# Nanobody substitutions at a surface of L-lysine 2,3-aminomutase

The binder covered a patch of helices and loops on L-lysine 2,3-aminomutase from Pseudomonadota, where acidic side chains lay alongside polar, hydrophobic and basic ones. All structures and changes in binding reported here were computed, not measured.

Target sequence: MKAIDHVKVVRIHTRYPLQNPGKVRMELMEELAQAKPTVYLSLHIDHPDELQPEVIEMIRAFKKMGYVLLTQTVFLKTINDDKDTLKTLFLRLFELGVRPYYIYHGQEVTSTRRFVMRLEDEMAIMTQLRNELSGLAFPQHVIDIPSASGKVVVPSDHWQTDTATVTDFYGKTVRTADWSPITN

Starting binder, a 125-residue nanobody: DVQLVESGGGSVQAGGSLRLSCAASGKTSSIFIMGWFRQAPGKEREGVAAGRTITGRTYYADSVKGRFTVSLDNAENTVYLQMNSLKPEDTALYYCAASTSPLAAFDDPDDYDYWGQGTQVTVSS

Co-folded model of the target and the binder:
Amino acid sequence: MKAIDHVKVVRIHTRYPLQNPGKVRMELMEELAQAKPTVYLSLHIDHPDELQPEVIEMIRAFKKMGYVLLTQTVFLKTINDDKDTLKTLFLRLFELGVRPYYIYHGQEVTSTRRFVMRLEDEMAIMTQLRNELSGLAFPQHVIDIPSASGKVVVPSDHWQTDTATVTDFYGKTVRTADWSPITN
Amino acid sequence: DVQLVESGGGSVQAGGSLRLSCAASGKTSSIFIMGWFRQAPGKEREGVAAGRTITGRTYYADSVKGRFTVSLDNAENTVYLQMNSLKPEDTALYYCAASTSPLAAFDDPDDYDYWGQGTQVTVSS
Repeated sequence: MKAIDHVKVVRIHTRYPLQNPGKVRMELMEELAQAKPTVYLSLHIDHPDELQPEVIEMIRAFKKMGYVLLTQTVFLKTINDDKDTLKTLFLRLFELGVRPYYIYHGQEVTSTRRFVMRLEDEMAIMTQLRNELSGLAFPQHVIDIPSASGKVVVPSDHWQTDTATVTDFYGKTVRTADWSPITN
Repeated sequence: DVQLVESGGGSVQAGGSLRLSCAASGKTSSIFIMGWFRQAPGKEREGVAAGRTITGRTYYADSVKGRFTVSLDNAENTVYLQMNSLKPEDTALYYCAASTSPLAAFDDPDDYDYWGQGTQVTVSS
């Protein structure tokens, strides 16, 4: 149907409100929130220390306006490169009614190379977080590969596709054929 | 503005210990990370250790892990560096630093807004 060809959802990705909460034009945000289709607002946030009181107040105002609130985060070596920092961030967002959406492997460019983490270290953190967070508070780990279309989902350490096995939280490894007929 | 005053430097033989202190005064409520840098003659200033004021997360350079401990006393706005098992290569001028950025990298001097005058640490063989 041609009416369905139009986008029913608009997603806006920005860091500006977190950097400049007092400069946000709330009248414009109110107008955007009342627009049809539904507006998904994706805020860029990398550390729980960014959730200062004025930022929290702004987030609550956006929520009251009817925005669907999401976040995007980048793994940053020496800044947020540990499980407890990221767990704190995602739990605080969840408490605010903000869904952690994506967490990205960082882009390796000359000016940002020092912040790029080893993918294996990111995967280990994500595996620990998966075991400690509600699914509603857990973002999807992705890579935005420049030479490819779209985002690639990074699998957890729980899954070993080359051996068709899964390793649980307690370290027990089982074959997928032994517990799931779908994987036969 | 924030003022930082270091103390506790001195001379010690290899294997010894020293404890550095840095007291912050002024508008300290805007500080997200406090830490220590060091600079030996002819070398660039390098990050040593730091602590975040809200979460308490600590960071260490690989060269000092297991030997140095950073701690924060938020009630006194003071950061400490306990330096154990000191080596001659730890000889340097040690600077206290503070950042008002929640996204500061602990070891990037460009991310720090306030600096102390420095205190000398000398470790002899």

Numbering is sequential along each chain, not by an antibody scheme. The binder's CDR1 met target D49 and Q52. Its CDR2 stretched from target H47 and D49 to the T78–D82 loop, and its CDR3 touched target D49, E50, T78, R114 and F115. Each candidate was made from and compared with the template, the best design up to that point. Substitutions always refer to the binder.

## The surface around target D49 and E50

The first candidate carried F32->P and D108->E; predicted affinity fell sharply relative to the template. In CDR1, F32 had rested against target D49 and Q52, while D108 in CDR3 had formed a salt bridge with target R114. The candidate could not be placed reliably. Glutamate kept the charge, so proline's smaller surface and constrained backbone were the likelier cause, though neither was tested alone.

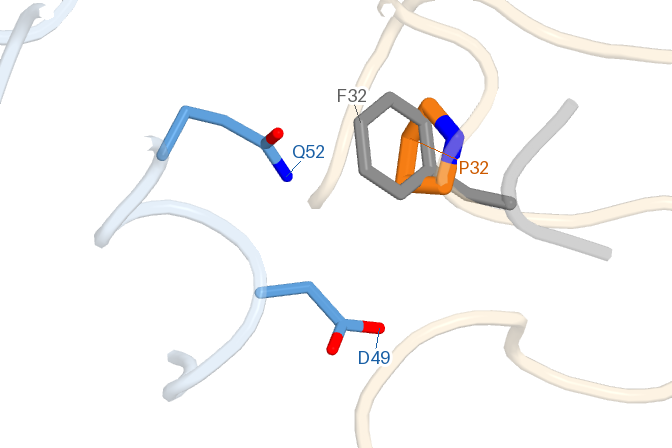
F32->P near target D49 and Q52, with the old side chain gray, the new one orange and target residues blue. Throughout, dashed lines are the polar contacts of just the one model drawn; the text follows the consensus of the predictions, so the two can differ.

Given P102->D and L103->D, the binder was predicted to bind far worse. Both CDR3 residues had lain against target E50, and P102 also against D49. No dependable binding mode remained, plausibly because the new carboxylates faced a surface that was already negative.

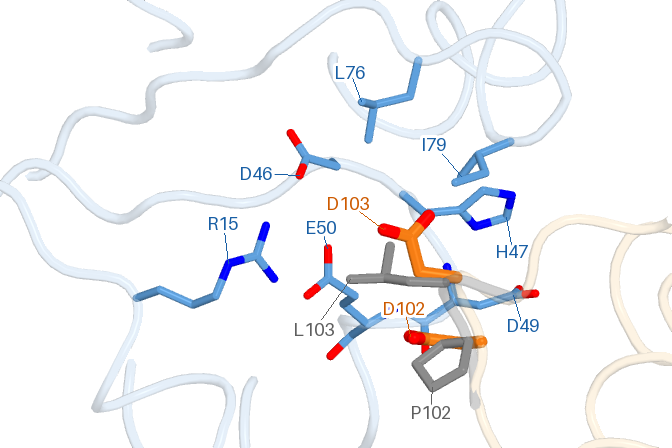
P102->D and L103->D laid onto the template's pose, near target D46, H47, D49 and E50.

Were the binder to take on R52->F and P102->A, the expected result would be a large loss of binding. R52 in CDR2 had packed against and hydrogen-bonded to target H47, and formed a salt bridge with D49. Phenylalanine could supply neither polar interaction, and alanine offered less surface than proline. The modelled complex became uncertain.

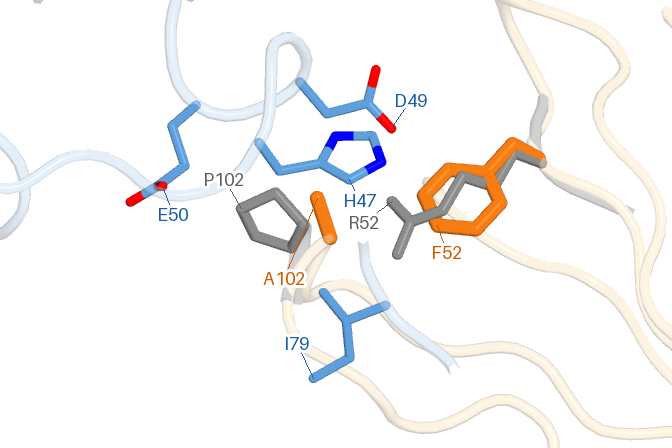
R52->F and P102->A laid onto the template's pose, near target H47, D49 and E50.

With F32->I and L103->I, predicted affinity decreased. I103 still touched target E50, but I32 reached only D49 and lost Q52, suggesting that isoleucine covered less of this surface than the aromatic ring. The hydrogen bond from binder Y59 to the backbone of target I79 also disappeared.

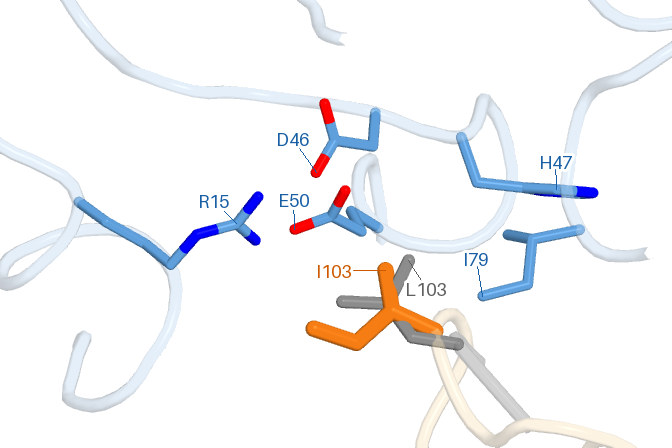
L103->I near target D46, H47 and E50.

## The target's T78–D82 loop and adjoining surface

A binder given S101->N and F106->W in CDR3 was predicted to bind better. Neither residue at 101 made a stable target contact. W106 lay against target T78 as phenylalanine had, and binder Y59 shifted its hydrogen bond from the backbone of target I79 to that of T78. The larger ring may have fitted the loop better, although N101 could have contributed indirectly. This candidate became the template.

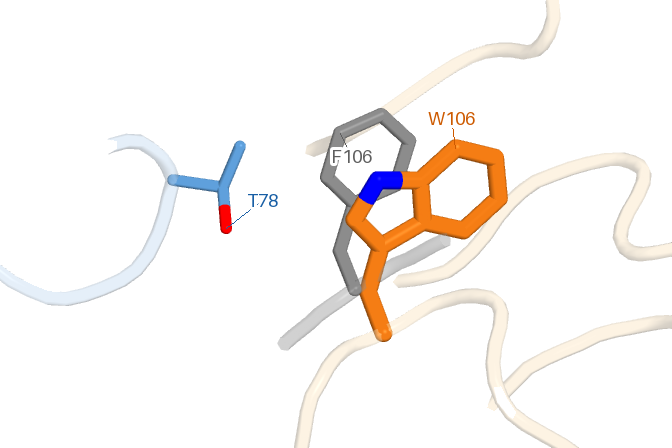
F106->W beside target T78.

Taking on R52->T and T55->Y led to a large predicted loss of binding, with no reliable placement. Threonine was uncharged and probably too short to replace R52 at target H47 and D49. T55 had only grazed those residues, and a bulky tyrosine may have crowded them.

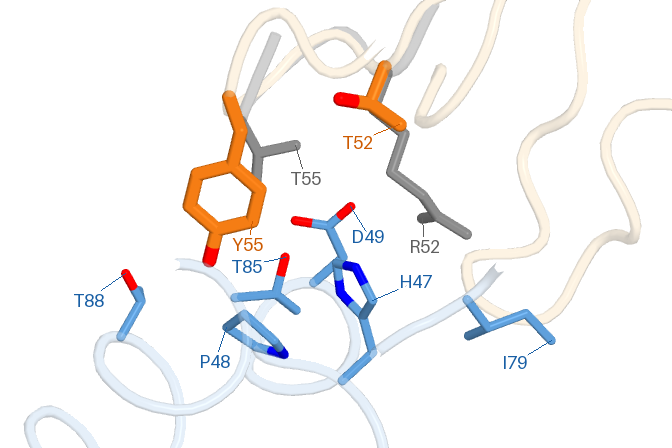
R52->T and T55->Y laid onto the template's pose, near target H47, D49 and I79.

The next candidate carried F32->R and R57->K; computed affinity dropped steeply. R57 in CDR2 had formed salt bridges with target D81 and D82 and packed against D82. Lysine kept the charge but lacked the broad guanidinium group, while R32 removed the ring beside target D49 and Q52. No convincing complex emerged, despite charges that seemed to suit the surface.

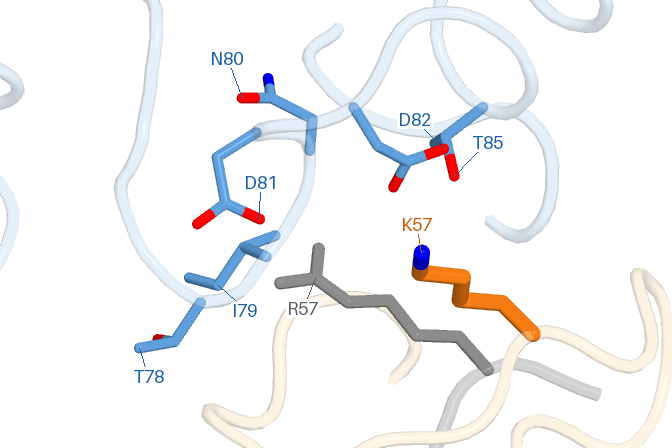
R57->K near target D81 and D82.

## The charged contacts at target D49, D81, D82 and R114

If given R52->L and D107->G, the binder would likely bind far worse. In this template, D107 of CDR3 formed a salt bridge with target R114. The substitutions removed the charges needed for both that pairing and the one between binder R52 and target D49, which may explain why the binder's position became uncertain.

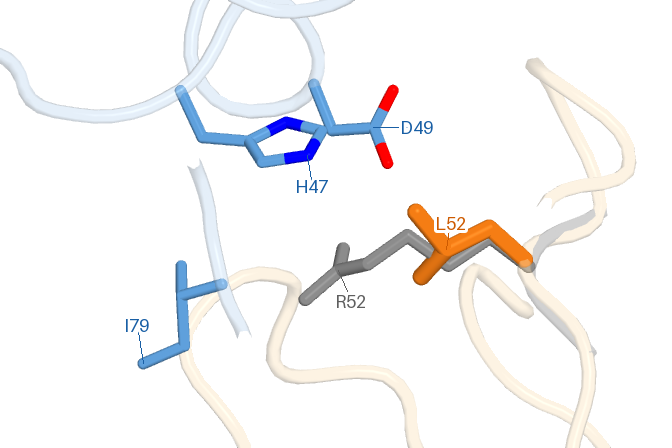
R52->L laid onto the template's pose, near target H47, D49 and I79.

Adopting F32->Y and R52->N produced a large loss of predicted binding and no trustworthy pose. Tyrosine preserved the ring that had met target D49 and Q52, so suspicion fell mainly on asparagine, which could form hydrogen bonds but lacked arginine's reach and charge toward target H47 and D49.

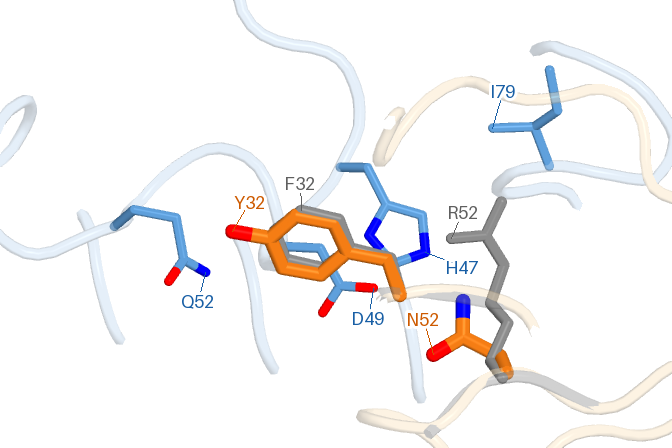
F32->Y and R52->N laid onto the template's pose, near target H47, D49 and Q52.

For the candidate with R57->Y and D107->R, predicted affinity was far below the template's. Tyrosine could not form salt bridges with target D81 and D82, and R107 put a positive charge where aspartate had paired with target R114. Repulsion there may have contributed to the lack of a settled pose.

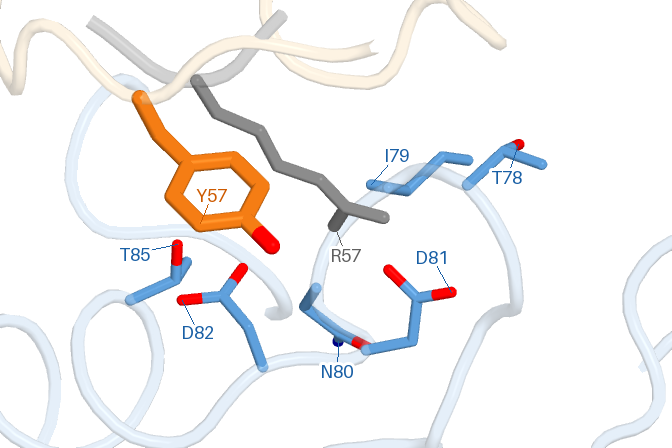
R57->Y near target D81 and D82.

## The aromatic and CDR2 contacts at target D49, Q52 and T78

With F32->R and W106->Q, the binder was expected to bind much more weakly. The ring against target D49 and Q52 and the ring against T78 both gave way to flexible polar side chains. The candidate had no reliable placement, consistent with lost packing at either site or both.

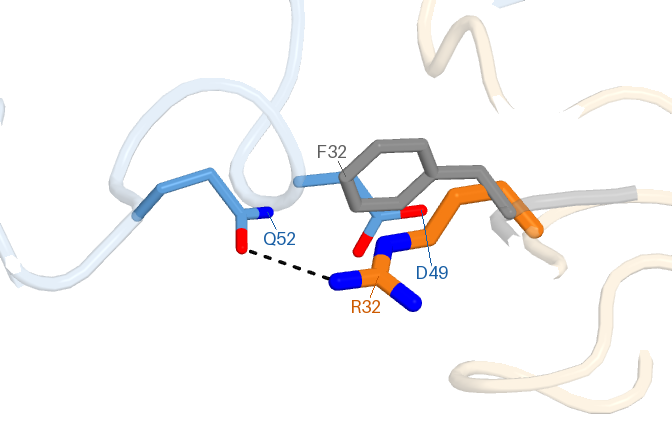
F32->R near target D49 and Q52.

Were the binder to take on I54->R and T55->S in CDR2, the predicted result would be an improvement in binding. R54 kept isoleucine's contact with target D49 and added a hydrogen bond to Q52, while S55 gave up threonine's marginal contact with target H47 and D49. A long, positive hydrogen-bond donor plausibly suited this acidic edge, though serine's share was unknown. Both substitutions entered the template.

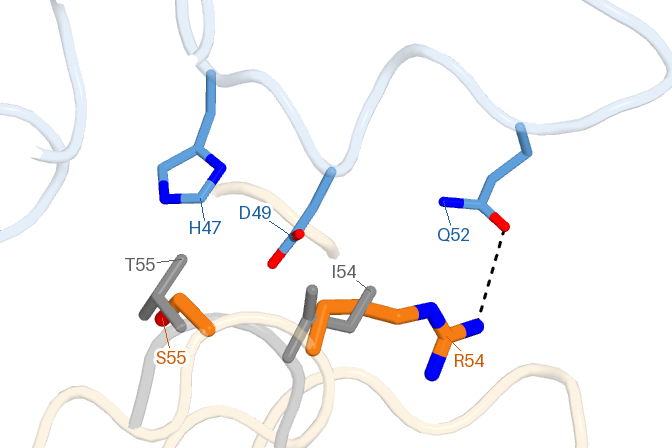
I54->R and T55->S near target H47, D49 and Q52.

Another CDR2 candidate carried T53->I and Y59->H; predicted affinity increased. Position 53 had no lasting target contact before or after. H59 stayed against target T78 without tyrosine's hydrogen bond to its backbone, and binder R54 stopped packing against target D49. These contacts did not explain the gain. The candidate became the template.

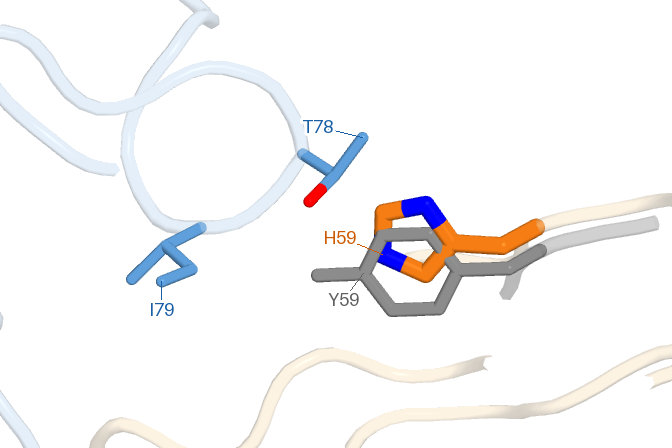
Y59->H near target T78 and I79.

Given F32->I and R52->K, the binder was predicted to bind far worse, and its placement was unreliable. An earlier candidate with I32 had kept a pose, which cast suspicion on K52. Charge alone may not have replaced arginine's packing and hydrogen bonding at target H47, although the templates differed.

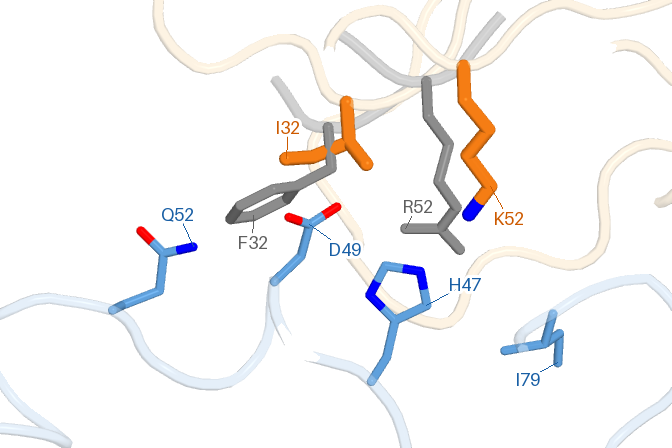
F32->I and R52->K near target H47, D49 and Q52.

## The acidic clusters and their neighbors

Introducing R57->D and L103->P caused a large predicted loss of binding. D57 would have faced the like charges of target D81 and D82. Proline replaced a leucine that by then touched target D46 as well as E50, and may have distorted CDR3. No credible pose was obtained.

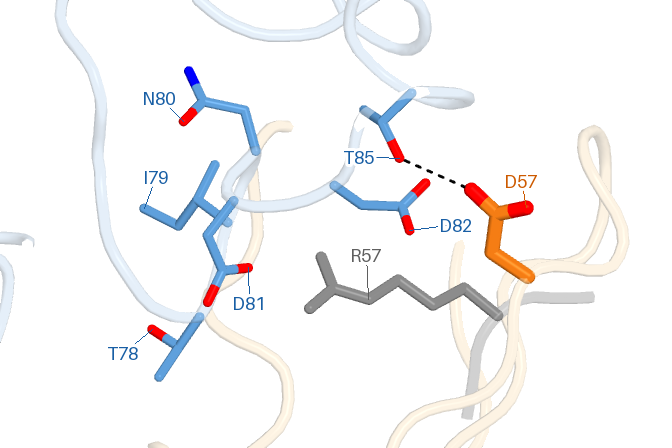
R57->D near target D81 and D82.

A candidate with R57->Y and W106->A showed decreased predicted affinity but kept a pose. Y57 hydrogen-bonded to target D81 and lay against D82, while A106 made a backbone-to-backbone hydrogen bond with target T78. Binder A105, D107 and D108 gained packing against target I79, T78 and R114, respectively. These additions apparently did not offset the lost salt bridges and large ring. The retained pose also implicated D107->R in the earlier, steeper decline with Y57.

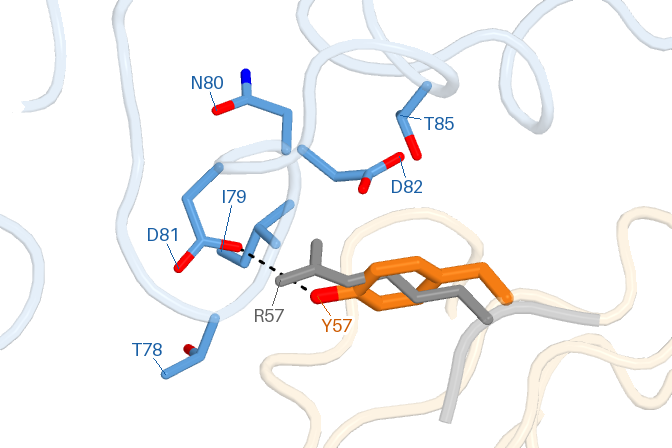
R57->Y near target T78, D81 and D82.

If given F32->L and P102->I, the binder would likely bind much worse. Both positions had pressed against target D49, with F32 also meeting Q52 and P102 meeting E50. The replacements were hydrophobic yet yielded no dependable complex, suggesting that ring shape or backbone rigidity mattered.

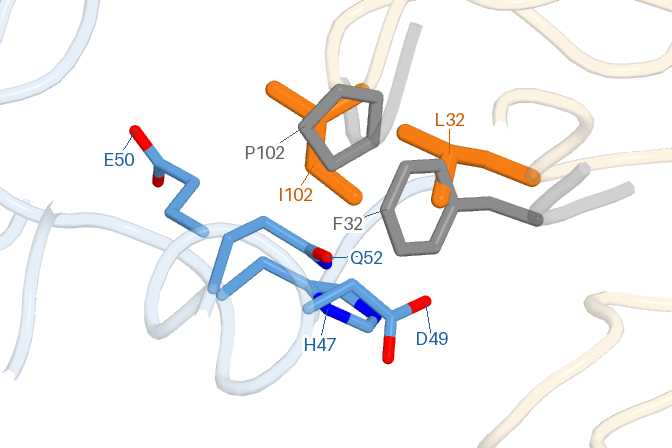
F32->L and P102->I near target D49, E50 and Q52.

Were the binder to take on R54->K and P102->M, the expected result would be a large loss of binding. In this template R54 sat near the like charge of target R92, which lysine would not have relieved. Flexible methionine replaced the proline against target D49 and E50, possibly loosening CDR3. The pose became uncertain.

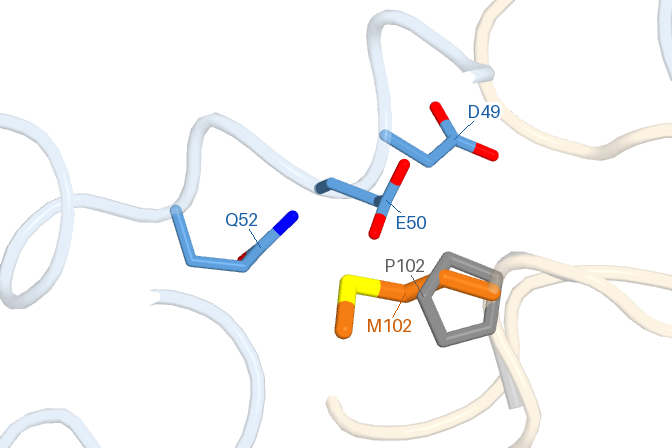
P102->M near target D49, E50 and Q52.

## What the predictions favored at this surface

The best design carried T53->I, I54->R, T55->S, Y59->H, S101->N and F106->W. It was predicted to bind far better than the starting nanobody, and its interface was modelled with confidence.

Final sequence: DVQLVESGGGSVQAGGSLRLSCAASGKTSSIFIMGWFRQAPGKEREGVAAGRIRSGRTHYADSVKGRFTVSLDNAENTVYLQMNSLKPEDTALYYCAASTNPLAAWDDPDDYDYWGQGTQVTVSS

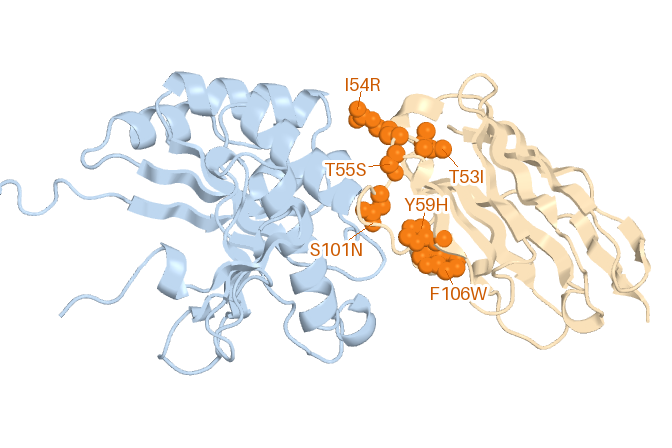
The final complex, with the target pale blue, the binder pale orange and side chains that differ from the start shown as orange spheres.

Because substitutions came in pairs, preferences at single positions remained inferences. The predictions favored binder R52 against target H47 and D49, binder R57 against target D81 and D82, and aspartates at binder 107 and 108 against target R114. Packing came from binder F32 on target D49 and Q52, P102 and L103 around target E50, and A105 on target F115. Aromatic rings at binder 59 and 106, histidine and tryptophan in the best design, covered target T78. Arginine at binder 54 accompanied a gain, but ended up near target R92 without its earlier contacts.

The predictions argued against placing acidic side chains opposite the target's acidic clusters, or a positive one opposite its R114. Every candidate that replaced binder F32, R52, R57, P102 or L103 had weaker predicted binding, even when charge or hydrophobicity was conserved, so shape appeared to matter at these positions as well.